Student: The target is a pyridoxamine 5'-phosphate oxidase family protein from Oscillospiraceae, with this sequence: MDKDFSEKLGKLWNELGTHAVMTLSTCSDGIVSARPMSVVVINGRFYCQTDISYKKCNQIKDNPNSALCFKNYSVEGTAELLGRPTEYDFFIKAMKKHFRPAYLRYSSLDTECVIEITPKLIYCWKYELAKPYMEYWDLKNNRYRKEQK

The starting minibinder is: MLTKEEYKAILAKHLDKIIEELFELRKAAEKDGSKEAKKIIKAIDKIEDALPEVIGEVFNDSKK

The two are predicted to dock like this:
């Protein structure tokens, strides 16, 4: 991995932090749906939980392409439905620490599953002296670029 | 007469309130930071430690 990209990627993860409520967008058959999710950021991937019977899960099964939106950041990538939250210690620990009410209420239910979102492209709007610019992290090609708007 | 699912929905509604109140009480106690507030946090911890198992027992059908 290019040293410059690795450094820029490290700064990205520091800026995003370990957790946030993010909007998850899912799509199937040309129909897009979106809703807020309690998301934990672990080892370059995004994780949340939901009832396996919900529309978002059926959409992900049909089309894994997904997006997250959080503050000035946009994430494009793919979602995968994993097993129950209790099967993943790393996820449970993060939920218990960062989203304790959701952990207590939902993580033990047998209808709950984990969603893993692997990013392909992350980009954000920023301002420098009131001038907008974009930053892009292309995770497929390990390329960073900055573009003044 | 309520169905099993309607009964679970009513229980879930009250449980949501209980969890929210425990969360708010914990936040207030953490902000206070006193010796008495720390006792409250420990009591909350005991209640919350039991919740995942109890919730699973009430709502799950994993034995089938």
């Amino acid at each position: 991995m290019d040293k410059d990209f690795s450094e820029k990627l490290g700064k990205l993860w520091n800026e995003l932090g370990t957790h946030a409520v993010m909007t998850l967008s899912t799509c199937s058959d040309g129909i897009v749906s979106a809703r807020p999710m309690s998301v934990v950021v672990i080892n370059g991937r995004f994780y949340c939980q939901t009832d396996i019977s919900y529309k978002k899960c059926n959409q992900i099964k049909d089309n894994p392409n997904s997006a997250l939106c959080f503050k000035n950041y946009s994430v494009e990538g793919t979602a995968e439905l994993l097993g129950r939250p209790t099967e993943y210690d790393f996820f449970i620990k993060a939920m218990k620490k960062h989203f304790r009410p959701a952990y207590l209420r939902y993580s033990s239910l047998d209808t709950e599953c984990v969603i893993e979102i692997t990013p392909k492209l992350i980009y954000c709007w920023k301002y420098e002296l009131a001038k907008p610019y974009m930053e892009y992290w292309d995770l497929k090609n390990n390329r960073y670029r900055k573009e003044q708007k | 007469m309520l169905t099993k699912e309607e009964y679970k929905a009513i229980l879930a509604k009250h449980l949501d309130k209980i969890i929210e109140e425990l969360f708010e009480l914990r936040k207030a106690a953490e902000k206070d930071g006193s010796k008495e507030a720390k006792k409250i946090i420990k009591a909350i911890d005991k209640i919350e430690d039991a919740l995942p198992e109890v919730i699973g027992e009430v709502f799950n059908d994993s034995k089938k």

Tutor: All structures and effects discussed here come from computation, not from experiment.

Student: What does the first trial, A12G/P52Y in the binder, do?

Tutor: It is predicted to bind more tightly. In the binder's second helix, P52 lies against the target's Y103 and L104, and Y52 extends that packing to S107 and S108. A larger ring and the removal of a helix-straining proline may both help. Position 12, in the first helix, only grazes the target's R105 either way. Neither mutation is isolated, and both enter the parent sequence.

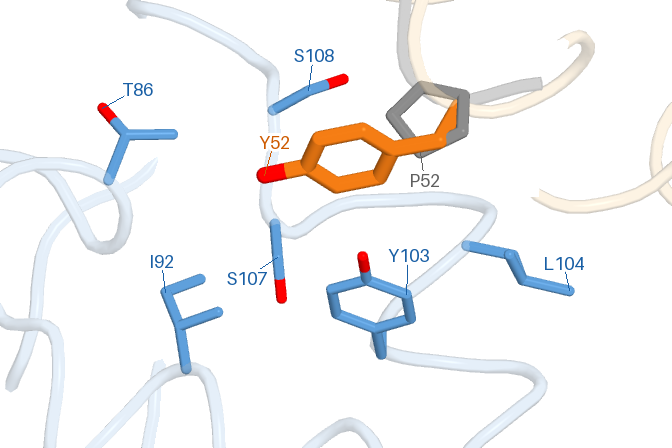
P52Y near the target's Y103, L104, S107 and S108, with the old side chain gray, the new one orange and target residues blue. Each close-up shows one of several predicted models, with close polar atoms joined by dashes; the text follows the consensus of the predictions, so the two can differ.

Student: What about D16F?

Tutor: Predicted binding is weaker. The binder's D16, in the first helix, forms a salt bridge with the target's R105. Phenylalanine rests against that arginine but cannot pair with its charge, and the binder's F59 also loses its packing on the target's L109. D16 stays.

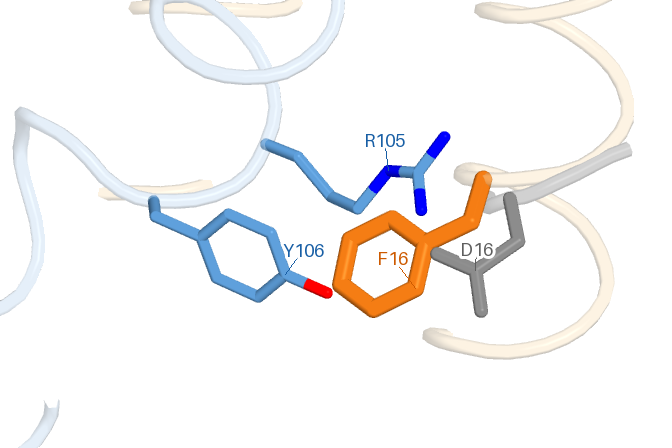
D16F beside the target's R105 and Y106.

Student: And E20M/E48D?

Tutor: This pair is expected to bind more tightly. The binder's E20 has no steady contact, whereas M20 reaches the target's P101, a plausible nonpolar partner. D48 retains the salt bridge to the target's R100 and the packing on R100 and L104. The methionine is the visible gain, though the credit cannot be divided. Both carry forward.

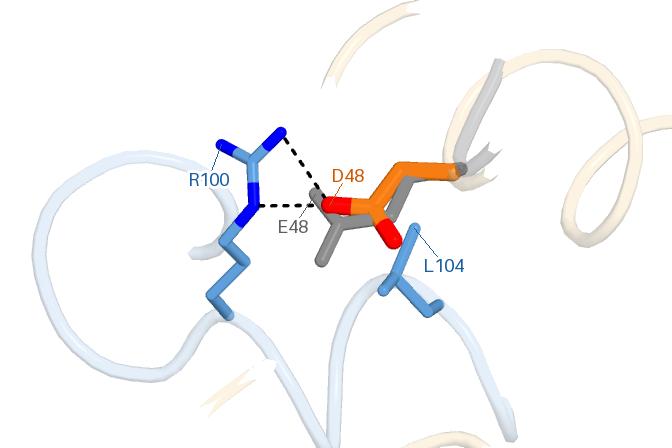
E48D with the target's R100 and L104.

Student: How does A28K fare?

Tutor: The model has it binding more tightly, so K28 joins the parent sequence. The contacts do not explain why. Neither residue at this first-helix position steadily touches the target, and the binder's Y52 even loses its packing on S107 and a backbone hydrogen bond to S108.

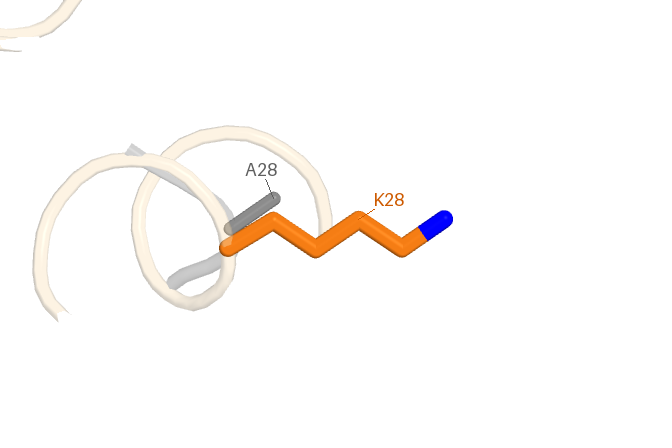
A28K, with no target residue near enough to draw.

Student: What happens with D16W/I55L?

Tutor: It is predicted to bind more weakly and is dropped. W16 lies against the target's P101 and R105 but gives up the salt bridge. In the second helix, L55 meets R105 just as isoleucine does. The binder's G12 gains a backbone hydrogen bond to R105, which apparently does not compensate.

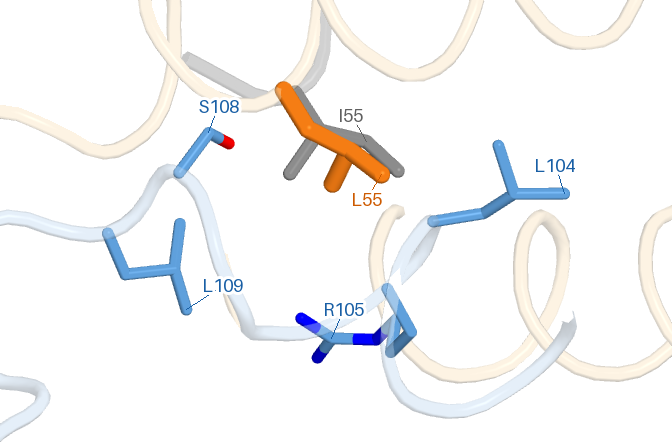
I55L among the target's L104, R105, S108 and L109.

Student: And F23Y/D45E?

Tutor: Weaker binding is predicted, so neither is kept. In the first helix, Y23 covers the target's R100 and P101 as phenylalanine does. In the second, D45 forms a salt bridge with R100, while the longer E45 finds no steady partner. That loss may matter, as may the added hydroxyl.

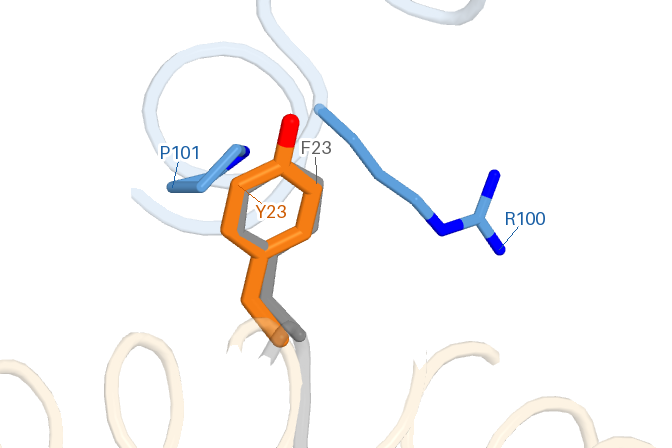
F23Y against the target's R100 and P101.

Student: What does F59I do?

Tutor: It is predicted to bind much more weakly. The binder's F59, late in the second helix, only brushes the target's R105 and L109, and isoleucine brushes just R105. The interface also rearranges. The binder's N60 trades its hydrogen bonds to the S108 and D110 backbone for bonds to R105, I19 loses R105, and D49 pairs with the target's K96. I infer that the ring helps maintain the binding pose. F59 remains.

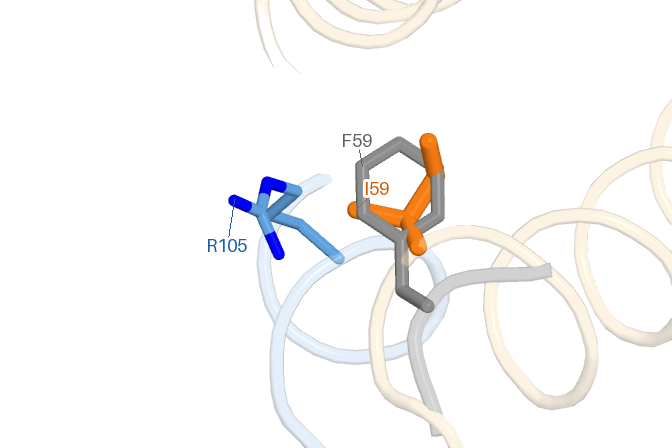
F59I near the target's R105, with the old binder superimposed on the new pose.

Student: How about F23S/F59S?

Tutor: Predicted binding is far weaker, and the pair is discarded. S23 loses the target's R100 and scarcely reaches P101, while S59 only skims L109. The binder's I55 also comes off R105, although Y52 regains S107. Small polar serines probably cannot fill the space the rings occupy.

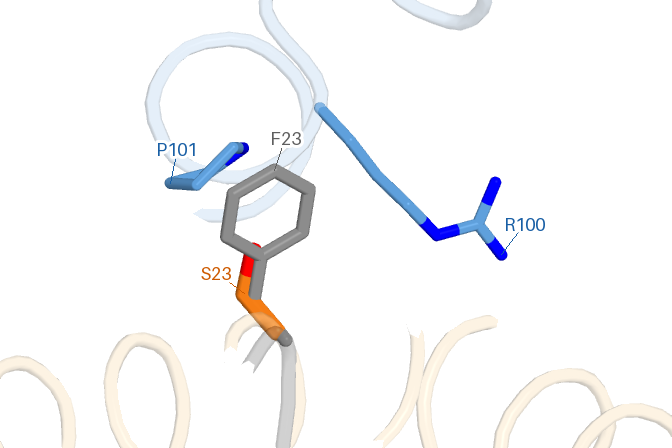
F23S near the target's R100 and P101.

Student: And G12D/R26K?

Tutor: This is expected to bind much more weakly, leaving the parent sequence unchanged. D12 still only grazes the target's R105, with no salt bridge. The binder's R26, in the first helix, packs against R100 despite their like charges, whereas K26 keeps the charge without the packing. That may contribute, but the contacts hardly explain so large a drop.

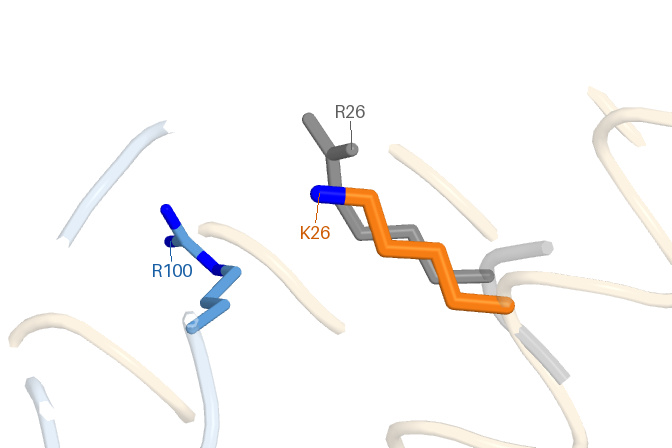
R26K beside the target's R100.

Student: What comes of D48N/N60Q?

Tutor: Much weaker binding is predicted, so both are set aside. Neutral N48 still meets the target's L104 but loses the R100 salt bridge, and the binder's D45 and R26 lose their R100 contacts too. In the loop after the second helix, Q60 preserves asparagine's backbone-directed hydrogen bonds to S108 and D110 and its packing on L109 and D110. The missing charge is therefore the likelier cause.

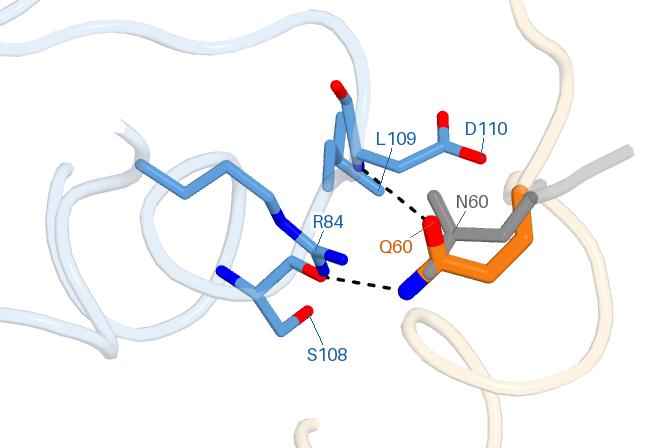
N60Q with the target's R84, S108, L109 and D110.

Student: What about F23Y/Y52S?

Tutor: It is modelled as binding more weakly and is not kept. Y23 again matches phenylalanine's contacts, but S52 leaves the target's Y103 and L104 and only brushes S108. The binder's D61 gains a backbone hydrogen bond to D110. Lost aromatic packing seems the main cost, though Y23 is not cleared.

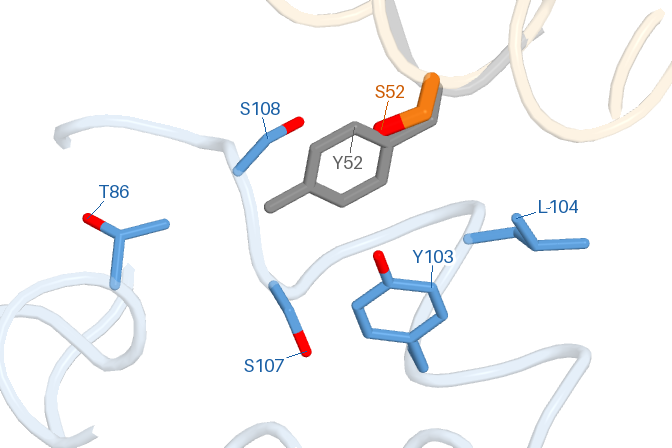
Y52S near the target's Y103, L104, S107 and S108.

Student: And I19V/F23Q?

Tutor: The pair is predicted to bind far more weakly. The binder's I19, in the first helix, spans the target's P101, L104 and R105, and the shorter valine misses R105. Q23 keeps R100 and P101, adding L104 and a hydrogen bond to R100. Those additions may not replace the lost nonpolar bulk. I19 and F23 stay.

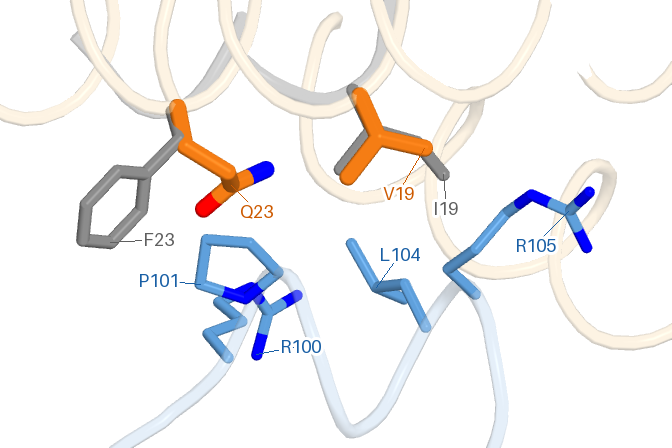
F23Q and I19V with the target's R100, P101, L104 and R105.

Student: What does G12A/M20E do?

Tutor: Restoring these starting residues weakens predicted binding, so G12 and M20 remain. A12 skims the target's R105 as glycine does, while E20 loses contact with P101. This fits a useful role for methionine, without excluding an effect at position 12.

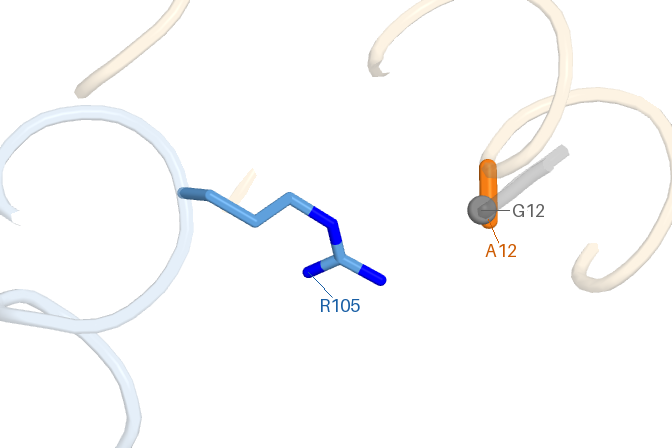
G12A near the target's R105.

Student: How does I55V/G56K fare?

Tutor: It is predicted to bind more tightly, and both enter the parent sequence. V55 keeps the target's R105 and adds L109. The binder's G56 scarcely reaches S108, whereas K56 packs against it. Lysine also suits a helix better than glycine, but either mutation could be responsible.

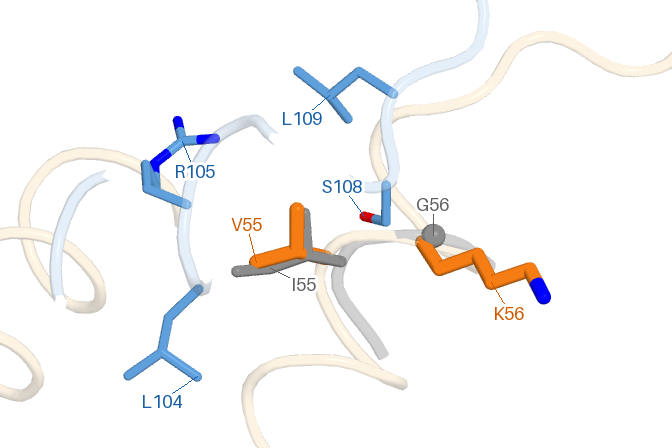
I55V and G56K with the target's L104, R105, S108 and L109.

Student: And D16E/I19A?

Tutor: Predicted binding weakens, and neither carries forward. E16 lies against the target's R105 and Y106 and hydrogen-bonds to Y106, but the salt bridge disappears despite the retained charge. A19 reaches only P101. New contacts, from the binder's G12 backbone to R105 and from L51 to L104, apparently fail to offset these losses.

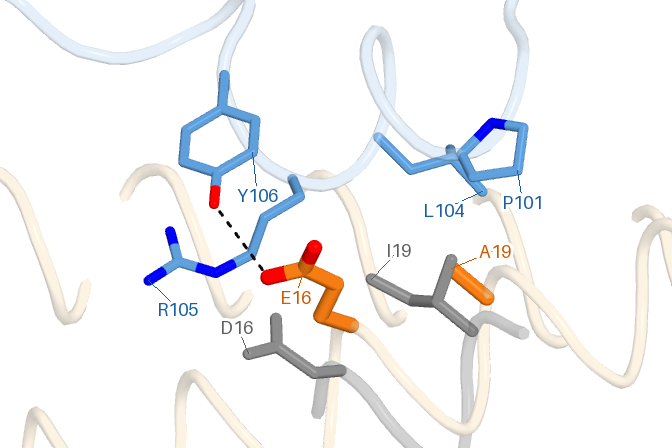
I19A and D16E with the target's P101, L104, R105 and Y106.

Student: What about K56R?

Tutor: It is predicted to bind about equally well. Both long, positive side chains rest against the target's S108, so arginine seems to add nothing. K56 stays.

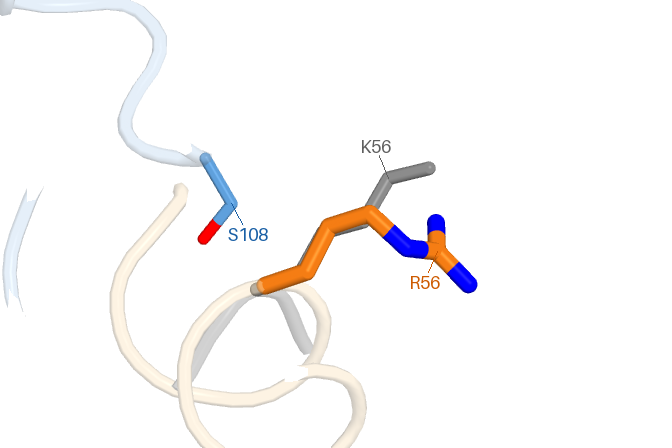
K56R beside the target's S108.

Student: And I19E/Y52F?

Tutor: Far weaker binding is predicted, and the pair is dropped. E19 gains a salt bridge to the target's R105 and keeps L104, but loses its packing on P101 and R105. The binder's V55 also leaves R105. F52 keeps tyrosine's contacts and adds S107, so I suspect the charge placed in a largely nonpolar patch.

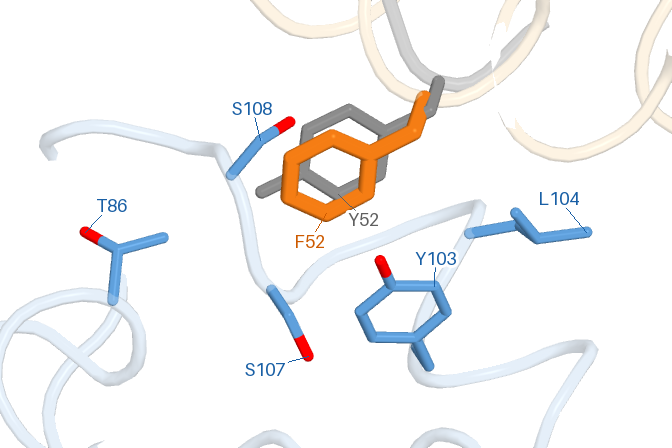
Y52F near the target's Y103, L104, S107 and S108.

Student: Which design is best overall?

Tutor: The one carrying A12G/E20M/A28K/E48D/P52Y/I55V/G56K. It has a confidently modelled interface and is predicted to bind much more tightly than the start. Its sequence is: MLTKEEYKAILGKHLDKIIMELFELRKKAEKDGSKEAKKIIKAIDKIDDALYEVVKEVFNDSKK

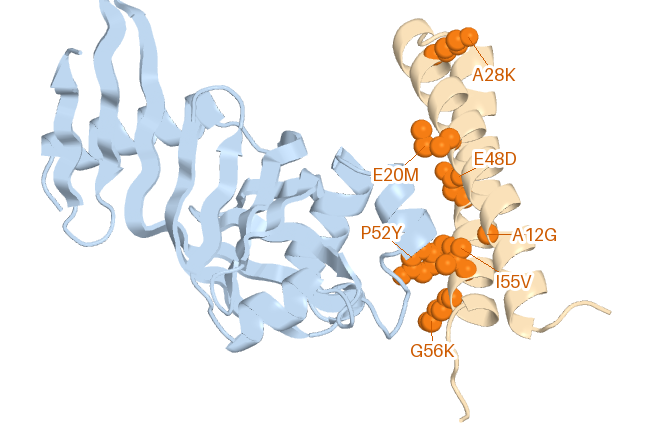
The final complex, with the target pale blue, the binder pale orange and side chains differing from the start as orange spheres.

Student: What does this target want from a binder?

Tutor: The predictions favor nonpolar cover for the target's R100 to L109 stretch, with acids placed at its arginines. On the binder, that means I19, M20 and F23 around P101, an aromatic ring at 52 over Y103 and L104, and V55 against R105 and L109. D16 pairs with R105, while D45 and D48 pair with R100, beside R26. Lysine or arginine at 56 meets S108, and N60 bonds to the backbone of S108 and D110. F59 and K28 are favored despite little or no direct contact.

The predictions disfavor removing or lengthening the aspartates at 16 and 45, neutralizing 48, shrinking or charging 19, and replacing the rings at 23, 52 or 59 with small side chains. Most of these lessons come from paired mutations, so individual assignments remain tentative.